Scientist: The target is the divalent-cation tolerance protein CutA: MPQAGHLPAEGPQPEPSADGSAGPASLVLALTTEADVERAQALARVLVERRLVACVALTPLRSIYRWQGAIETAEEVQLLLKTHASRLVDLESAVRALHSYDTPEWIHWPVAASAAYGRWLAESCGLGEAPLNPGGTPPGP

The starting design is an 83-residue minibinder: DEDEDEDAADAGAPSPPHGPSSGRKARLRDFYLEAFEQYSRSMSERDVEAFFDLYPSLYREVEAGASAREVIARLREFIRRAQ

Co-folded model of the target and the binder:
């Protein structure tokens, strides 16, 4: 009997759509960290207004890191950015230019989301039509 | 004191990885973000989009050594006209 325990080799993966079509597999989370809540809010508002992200979650945190031979501690605010892969290049450029740090944290990964949430996220990033019903309630961030 | 706002060089040691920078780029960046917060709601959608489009070029000019004061003055004039 044939051995059934192998995984097929990965075939070529489809390229992401060049037109920026909304799909759950094209959703991206990114992390950056600002020095305080005022700076984090200012950055987040510009990014949302530009539709480079659908939303930003802000979380106070404490960072511990090595710098110039010492262990340092900083009180900071993490920005969790919810966006679409088609926006990622422009998003990174905006963050680099507007972030208060010279070398901001920039870490990102693809994610899956429920279909309704993923559609809202992609539409909020400027992909596709305006919401269907002006009176409807969008999903939360 | 008044002439020295732009005299600070960005040539010092690199900023730590977890801390705000200072200097000409930081002054432009802080002004831009404060201006957006303060004035964007009084701009038309077209002017807000133009405000967004201006920044990458202004930032590159300051990176290349342009006076932050002169670049900010141009951005301030844009804002004045957009209101």

Where do they meet?

Colleague: A binder loop lies across target Tyr65, Trp67 and Ser100 to Asp102. Binder helices 2 and 3 cover a hydrophobic patch formed by target Ala42, Val46, Ala97 and Leu98, edged by charged Arg45, Glu49 and Arg50. All structures and binding changes here are computed predictions, not measurements.

Scientist: The first round is P20D with F52Y. Binder Pro20, in the loop, touches target Ala35, Arg39 and Tyr101; binder Phe52, in helix 3, touches target Val46 and Arg50. Pick the word for predicted binding: stronger or weaker?

Colleague: Much weaker in the model, with no reliable pose. Both mutations add polarity at packing sites, which may be the cost.

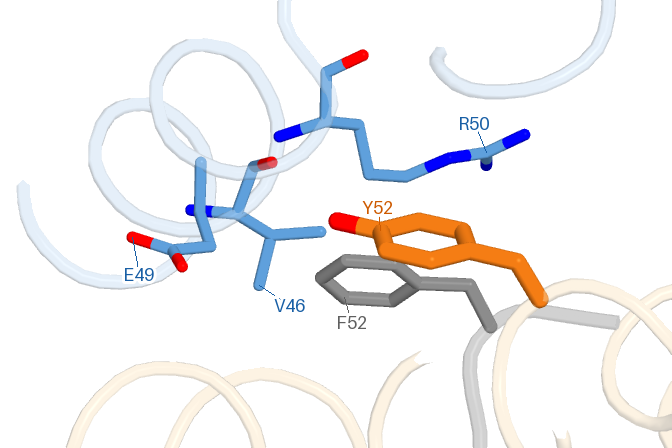
F52Y overlaid on the earlier pose near target Val46, Glu49 and Arg50, with the old side chain gray, the new orange and the target blue. These views use one predicted model apiece and draw its polar contacts as dashes; a bond that most other predictions lack is treated as absent in the text.

Scientist: Binder Pro17 rests against target Tyr65 and Trp67, and binder Phe36, in helix 2, against target Val46 and Glu49. Is the target expected to be bound less tightly after P17W and F36V?

Colleague: Yes, far less tightly in the model, which cannot place the binder confidently. Tryptophan may crowd the loop, or valine may fall short of the patch.

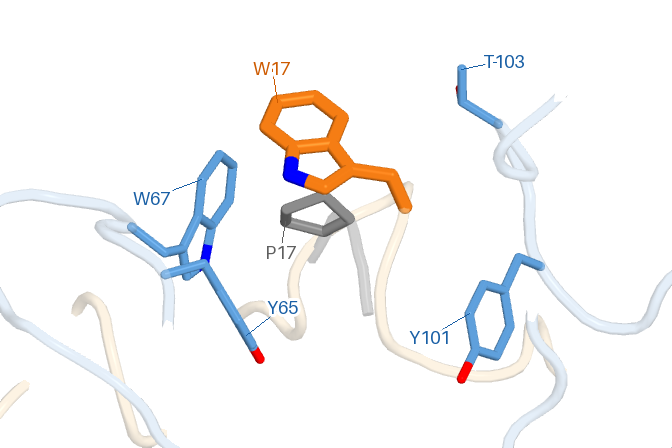
P17W beside target Tyr65, Trp67, Tyr101 and Thr103.

Scientist: Next come P17H, at that same proline, and R29F. Binder Arg29, in helix 2, lies along target Leu98 and hydrogen-bonds to the backbone of target His99 and Ser100. Does the modelled complex tighten or loosen?

Colleague: It loosens greatly, leaving the pose uncertain. Phenylalanine cannot supply those hydrogen bonds, though either mutation could be responsible.

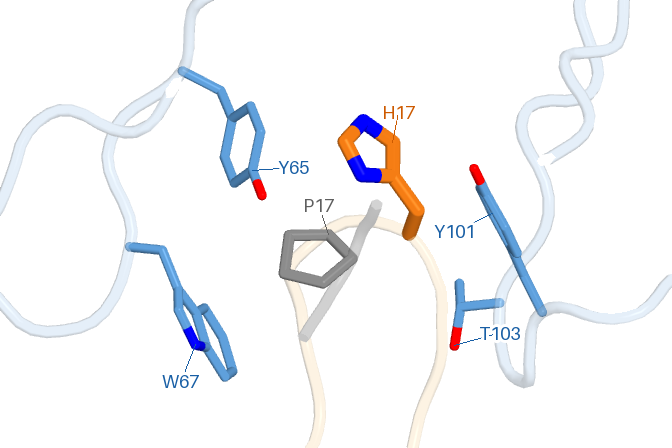
P17H overlaid on the earlier pose near target Tyr65 and Trp67.

Scientist: Would I regret ordering S15H, Y59W, A64R and E70A? Binder Ser15 hydrogen-bonds to target Asp102, binder Tyr59 touches target Ala97, and binder Ala64 and Glu70 make no lasting contact.

Colleague: Probably; predicted binding gets much worse. Without a dependable pose, contacts cannot tell us why.

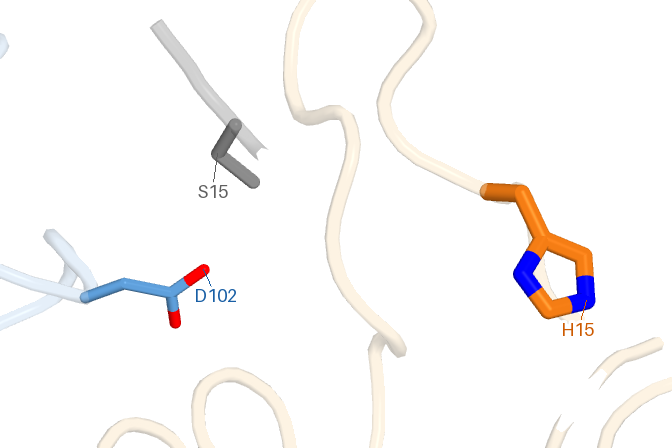
S15H beside target Asp102.

Scientist: Binder Ser21 hydrogen-bonds to target Ser100 and Asp102, beside the stretch that binder Arg29 holds. Do S21T and R29E leave predicted binding unchanged?

Colleague: No, computed binding drops sharply, and no clear pose emerges. Glutamate cannot donate arginine's hydrogen bonds to backbone carbonyls, and threonine's methyl may crowd the loop.

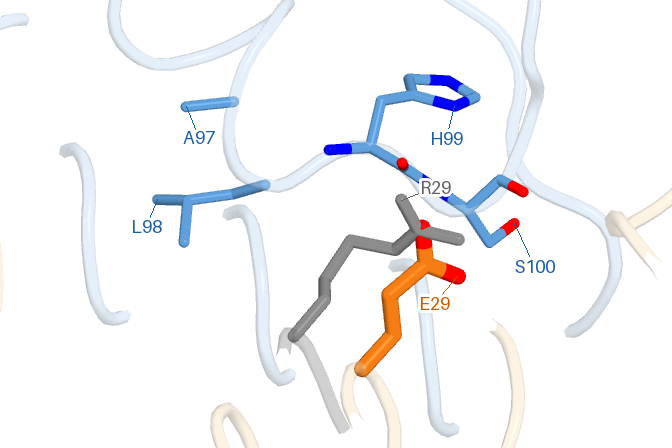
R29E beside target Ala97, Leu98, His99 and Ser100.

Scientist: Binder His18 touches target Tyr65 and hydrogen-bonds to target Glu76. Is H18E, with S15Y at the target Asp102 contact, predicted to bind more weakly than the running best, or more strongly?

Colleague: More weakly, the model suggests. Binder Tyr15 moves to target Tyr101 and Thr103, and binder Glu18 only grazes target Tyr101. Losing the hydrogen bonds to the target's acidic residues probably hurts.

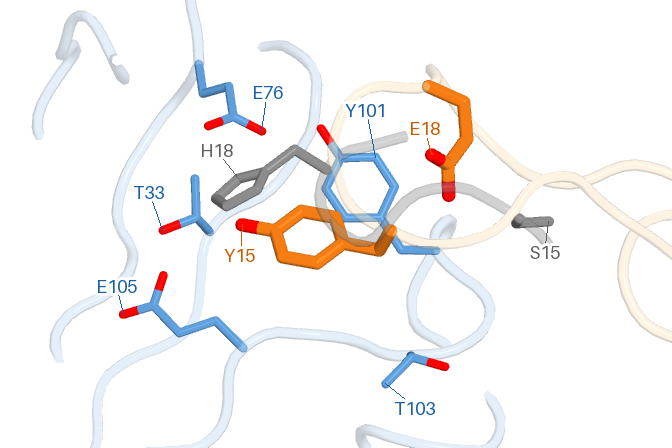
S15Y and H18E near target Glu76, Tyr101 and Thr103, with the old binder overlaid on the new pose.

Scientist: Now S15T, R29K, L33V and F52S. Binder Leu33 sits on target Ala42, Val46 and Leu98; the others hold target Asp102, Leu98 to Ser100, and Val46 and Arg50. Is computed binding stronger or weaker?

Colleague: Far weaker by prediction, with no trustworthy pose. Smaller side chains may leave the hydrophobic patch uncovered. The starting design remains the running best.

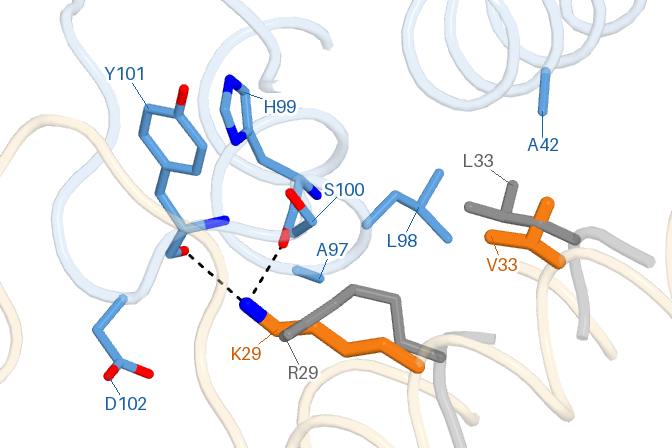
R29K and L33V near target Ala42, Leu98, His99 and Ser100.

Scientist: The binder's own Glu49 and Pro56, in helix 3, have no stable target contacts. In the model, will the target be held less tightly after E49N and P56F?

Colleague: No, much more tightly in the prediction, so both carry forward. Binder Asn49 hydrogen-bonds to target Arg50, and binder Phe56 covers target Ser93 and Ala97. Binder Phe52 also reaches target Ala94 and Leu98, and binder Tyr32 reaches target Val46. Replacing proline may steady the helix while extending the packing, but neither mutation is tested alone.

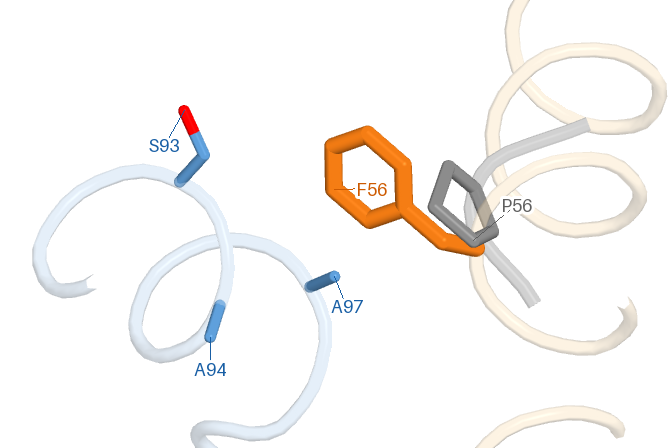
P56F beside target Ser93, Ala94 and Ala97.

Scientist: Do G19D, E45D, F52Q and D53I tighten or loosen that predicted complex? Binder Gly19 skims target Ser100 and Tyr101, binder Phe52 covers the patch, and binder Glu45 and Asp53 form salt bridges with target Arg51 and Arg50, respectively.

Colleague: They loosen the modelled complex considerably. Binder Asp19 still only skims, both salt bridges vanish, and binder Gln52 keeps only target Arg50. Lost charge pairing and lost packing probably both contribute.

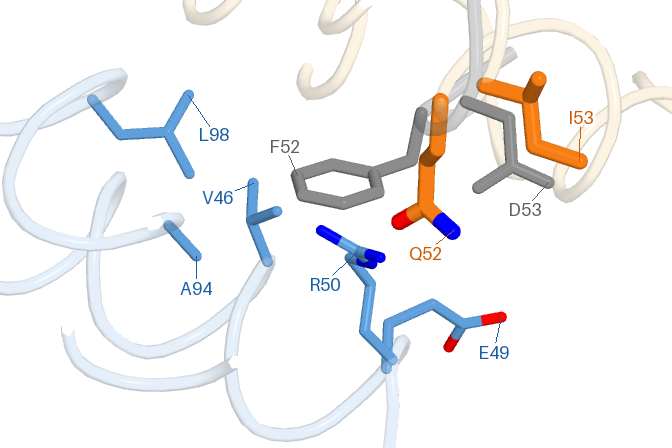
F52Q and D53I near target Val46, Arg50, Ala94 and Leu98.

Scientist: Would I regret P20D, N49W, Y55W and Y59M? Binder Pro20 still meets target Ala35, Arg39 and Tyr101, and binder Asn49 holds target Arg50. Binder Tyr55 and Tyr59 hydrogen-bond to the target backbone at Ala97 and Arg96, respectively.

Colleague: Probably; expected binding is far worse, and the pose is unresolved. Removing the amide and both hydroxyls may cost those bonds, though P20D could also matter.

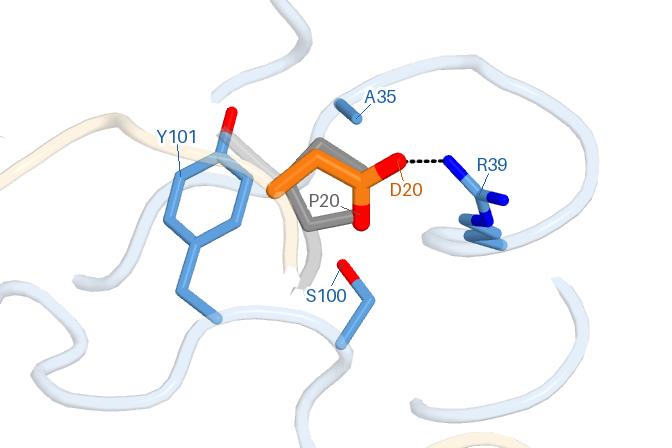
P20D beside target Ala35, Arg39, Ser100 and Tyr101.

Scientist: Do S15Y and Y32I leave modelled binding unchanged? Binder Ser15 holds target Asp102, and binder Tyr32, in helix 2, leans on target Val46 and Leu98.

Colleague: No, predicted binding goes down. Binder Tyr15 merely brushes target Trp67, and binder Ile32 hardly reaches target Leu98. The lost hydrogen bond and thinner packing are plausible causes.

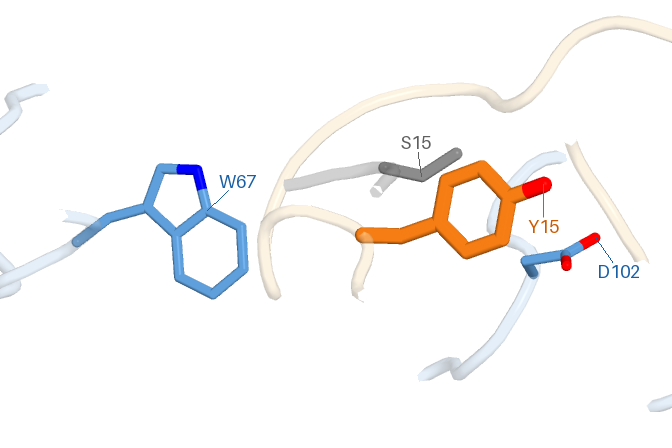
S15Y near target Trp67 and Asp102.

Scientist: Take S15H, F36E, V48F and Y55M. In order, the old residues touch target Asp102; Arg45, Val46 and Glu49; Glu49; and Ala97 and Leu98. Is the variant predicted to be weaker than the running best, or stronger?

Colleague: Much weaker, the model says. Binder His15 and Met55 keep their neighbours but lose their hydrogen bonds, and binder Phe48 meets target Glu49 and Arg50. Binder Glu36 pairs with target Arg45 but sits near target Glu49, so repulsion may offset the new salt bridge.

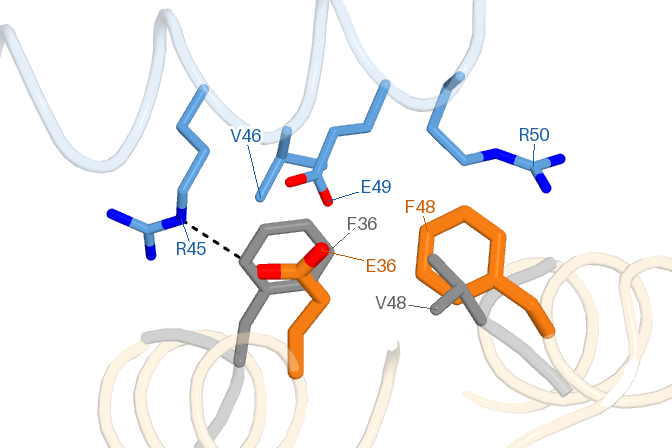
F36E and V48F near target Arg45, Val46, Glu49 and Arg50.

Scientist: Binder Gly19 has only glancing contacts, while binder Phe52 spans target Val46, Arg50, Ala94 and Leu98. Which word fits the prediction for G19R with F52I: stronger or weaker?

Colleague: Neither; predicted binding is about equal, and the running best stays. Binder Arg19 forms a salt bridge with target Glu72, and binder Ile52 contacts target Val46, Glu49 and Arg50. Isoleucine may be an adequate hydrophobic substitute, or the bridge may mask a loss.

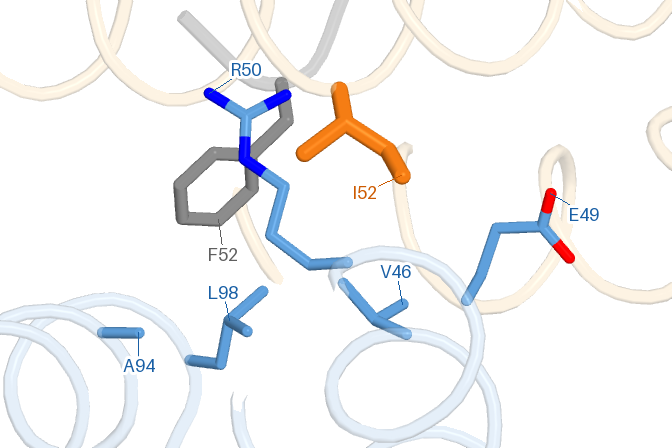
F52I near target Val46, Glu49, Arg50, Ala94 and Leu98.

Scientist: G19R and F52E revisit those positions, joined by P16N and S22T in the loop. Binder Pro16 touches target Trp67, and binder Ser22 has no regular partner. Will computed binding be less tight?

Colleague: Yes, as modelled. Binder Asn16 hydrogen-bonds to target Tyr65, binder Arg19 again pairs with target Glu72, and binder Thr22 stays unengaged. Binder Glu52 takes over binder Asp53's bridge to target Arg50 but leaves the hydrophobic patch, probably a poor trade.

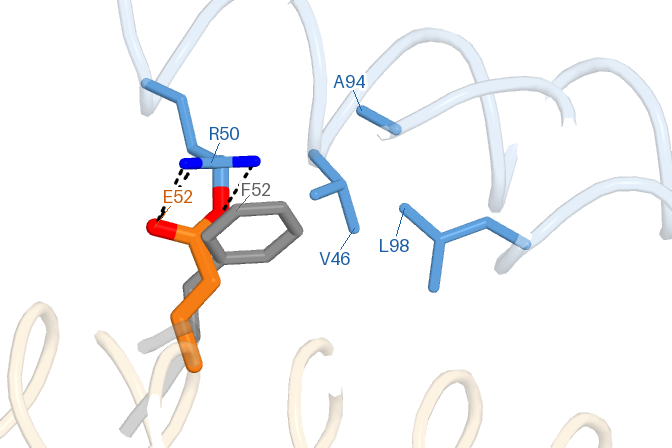
F52E near target Val46, Arg50, Ala94 and Leu98.

Scientist: Binder His18 holds target Tyr65 and Glu76, and binder Leu33 now rests on target Ala42. Do H18M and L33V tighten or loosen the modelled complex?

Colleague: They loosen the computed complex. Binder Met18 keeps target Tyr65 but loses target Glu76, and binder Val33 scarcely reaches the patch. Histidine's hydrogen bond and leucine's length may both count.

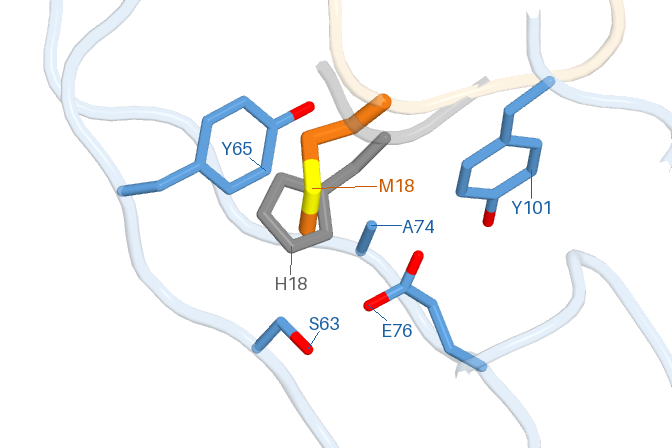
H18M near target Ser63, Tyr65, Ala74 and Glu76.

Scientist: Is Y32R with L33I an order I'd regret? The old pair covers target Ala42, Val46 and Leu98.

Colleague: Probably; modelled binding falls steeply. Binder Arg32 hydrogen-bonds to target Leu98's backbone, but binder Ile33 makes no lasting contact, and binder Phe36 and Glu37 lose contacts too. A charge and a beta-branched side chain may unseat helix 2.

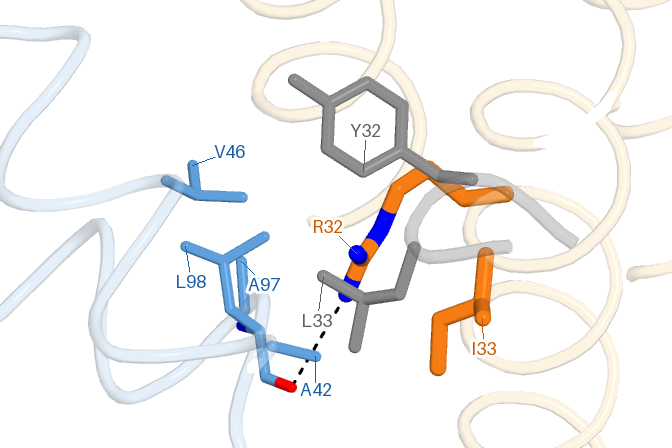
Y32R and L33I near target Ala42, Val46, Ala97 and Leu98.

Scientist: Do P14L, L33M, N49M and D53R leave expected binding unchanged? Binder Pro14 grazes target Gln68, binder Leu33 touches target Ala42, and binder Asn49 and Asp53 hold target Arg50.

Colleague: No, predicted binding declines and the pose shifts. Binder Met33 spreads across the patch, but binder Leu14 and Arg53 find no steady partner, and binder Met49 only leans on target Arg50. Losing that arginine's polar partners probably outweighs the added packing.

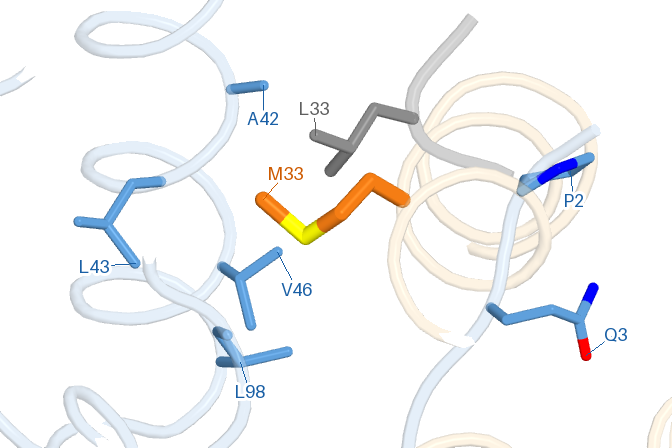
L33M near target Ala42, Leu43, Val46 and Leu98.

Scientist: With P16N, E34R, E37M and V48R, is predicted binding weaker or stronger? Binder Pro16 touches target Trp67, binder Glu34 is unengaged, binder Glu37 pairs with target Arg45, and binder Val48 touches target Glu49.

Colleague: Stronger, by prediction, and all four join the running best. Binder Asn16 keeps target Trp67 and hydrogen-bonds to target Tyr65. Binder Met37 lies against target Ala42 and Arg45, binder Arg48 forms a salt bridge with target Glu49, and binder Arg34 stays free. Adding contacts around an intact core may explain the gain, though no single mutation can be credited.

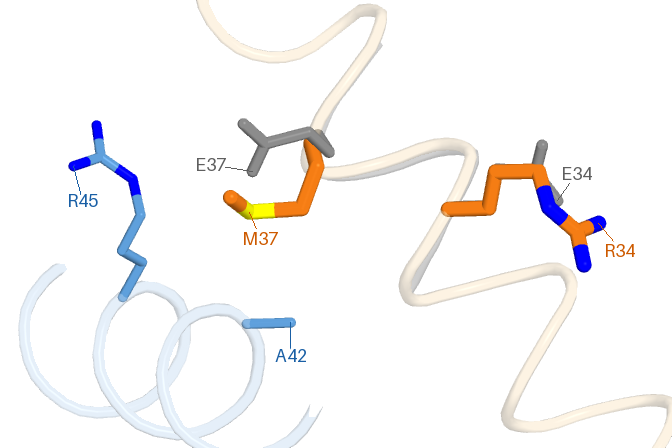
E37M and E34R with target Ala42 and Arg45.

Scientist: Now R29T, F52L, Y55L and F56V. Binder Arg29 and Tyr55 bond to the target backbone at His99 and Ala97, while binder Phe52 and Phe56 cover the patch and target Ser93. Is expected binding stronger or weaker?

Colleague: Far weaker in the model. Both hydrogen bonds go, binder Leu52 misses target Leu98, and binder Val56 misses target Ser93. The shorter side chains apparently lack the reach.

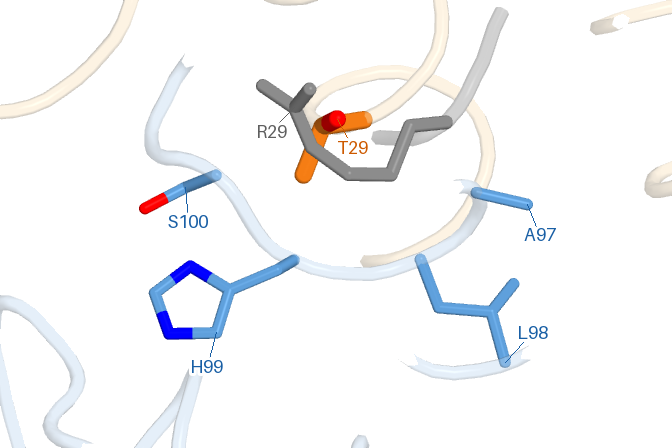
R29T beside target Ala97, Leu98, His99 and Ser100.

Scientist: Which design is best overall?

Colleague: The one carrying P16N, E34R, E37M, V48R, E49N and P56F, predicted to bind far better than the start, with a confident interface: DEDEDEDAADAGAPSNPHGPSSGRKARLRDFYLRAFMQYSRSMSERDRNAFFDLYFSLYREVEAGASAREVIARLREFIRRAQ

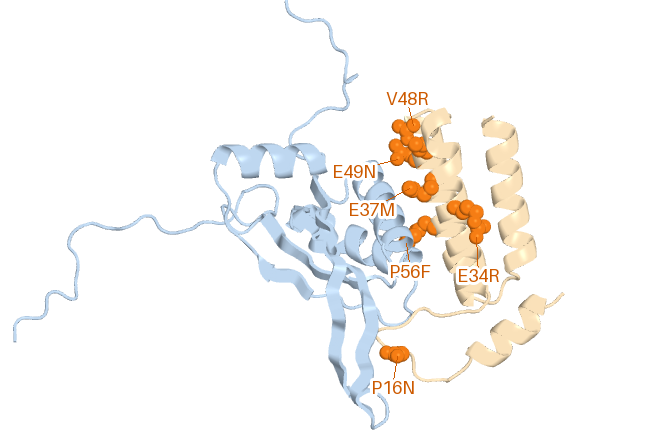
The final complex, with the target pale blue, the binder pale orange and side chains that differ from the start as orange spheres.

Scientist: So what does this target want from a binder?

Colleague: The predictions favor broad hydrophobic cover of target Ala42, Val46, Ala97 and Leu98, here from aromatics at binder positions 32, 36, 52, 55 and 56, plus binder Leu33 and Met37. They also favor hydrogen bonds to the target backbone from binder Ser21, Arg29, Tyr55 and Tyr59.

In the loop, they favor prolines at binder positions 17 and 20 against target aromatics, with binder Ser15, Asn16 and His18 hydrogen-bonding to target Asp102, Tyr65 and Glu76. At the charged edge, they favor binder Arg48 opposite target Glu49, and binder Asn49 and Asp53 opposite target Arg50.

They generally disfavor shrinking or charging the hydrophobic core, putting bulky residues at binder position 15, and stripping target Arg50 of its polar partners. Every round combines mutations, so each position's preference remains an inference.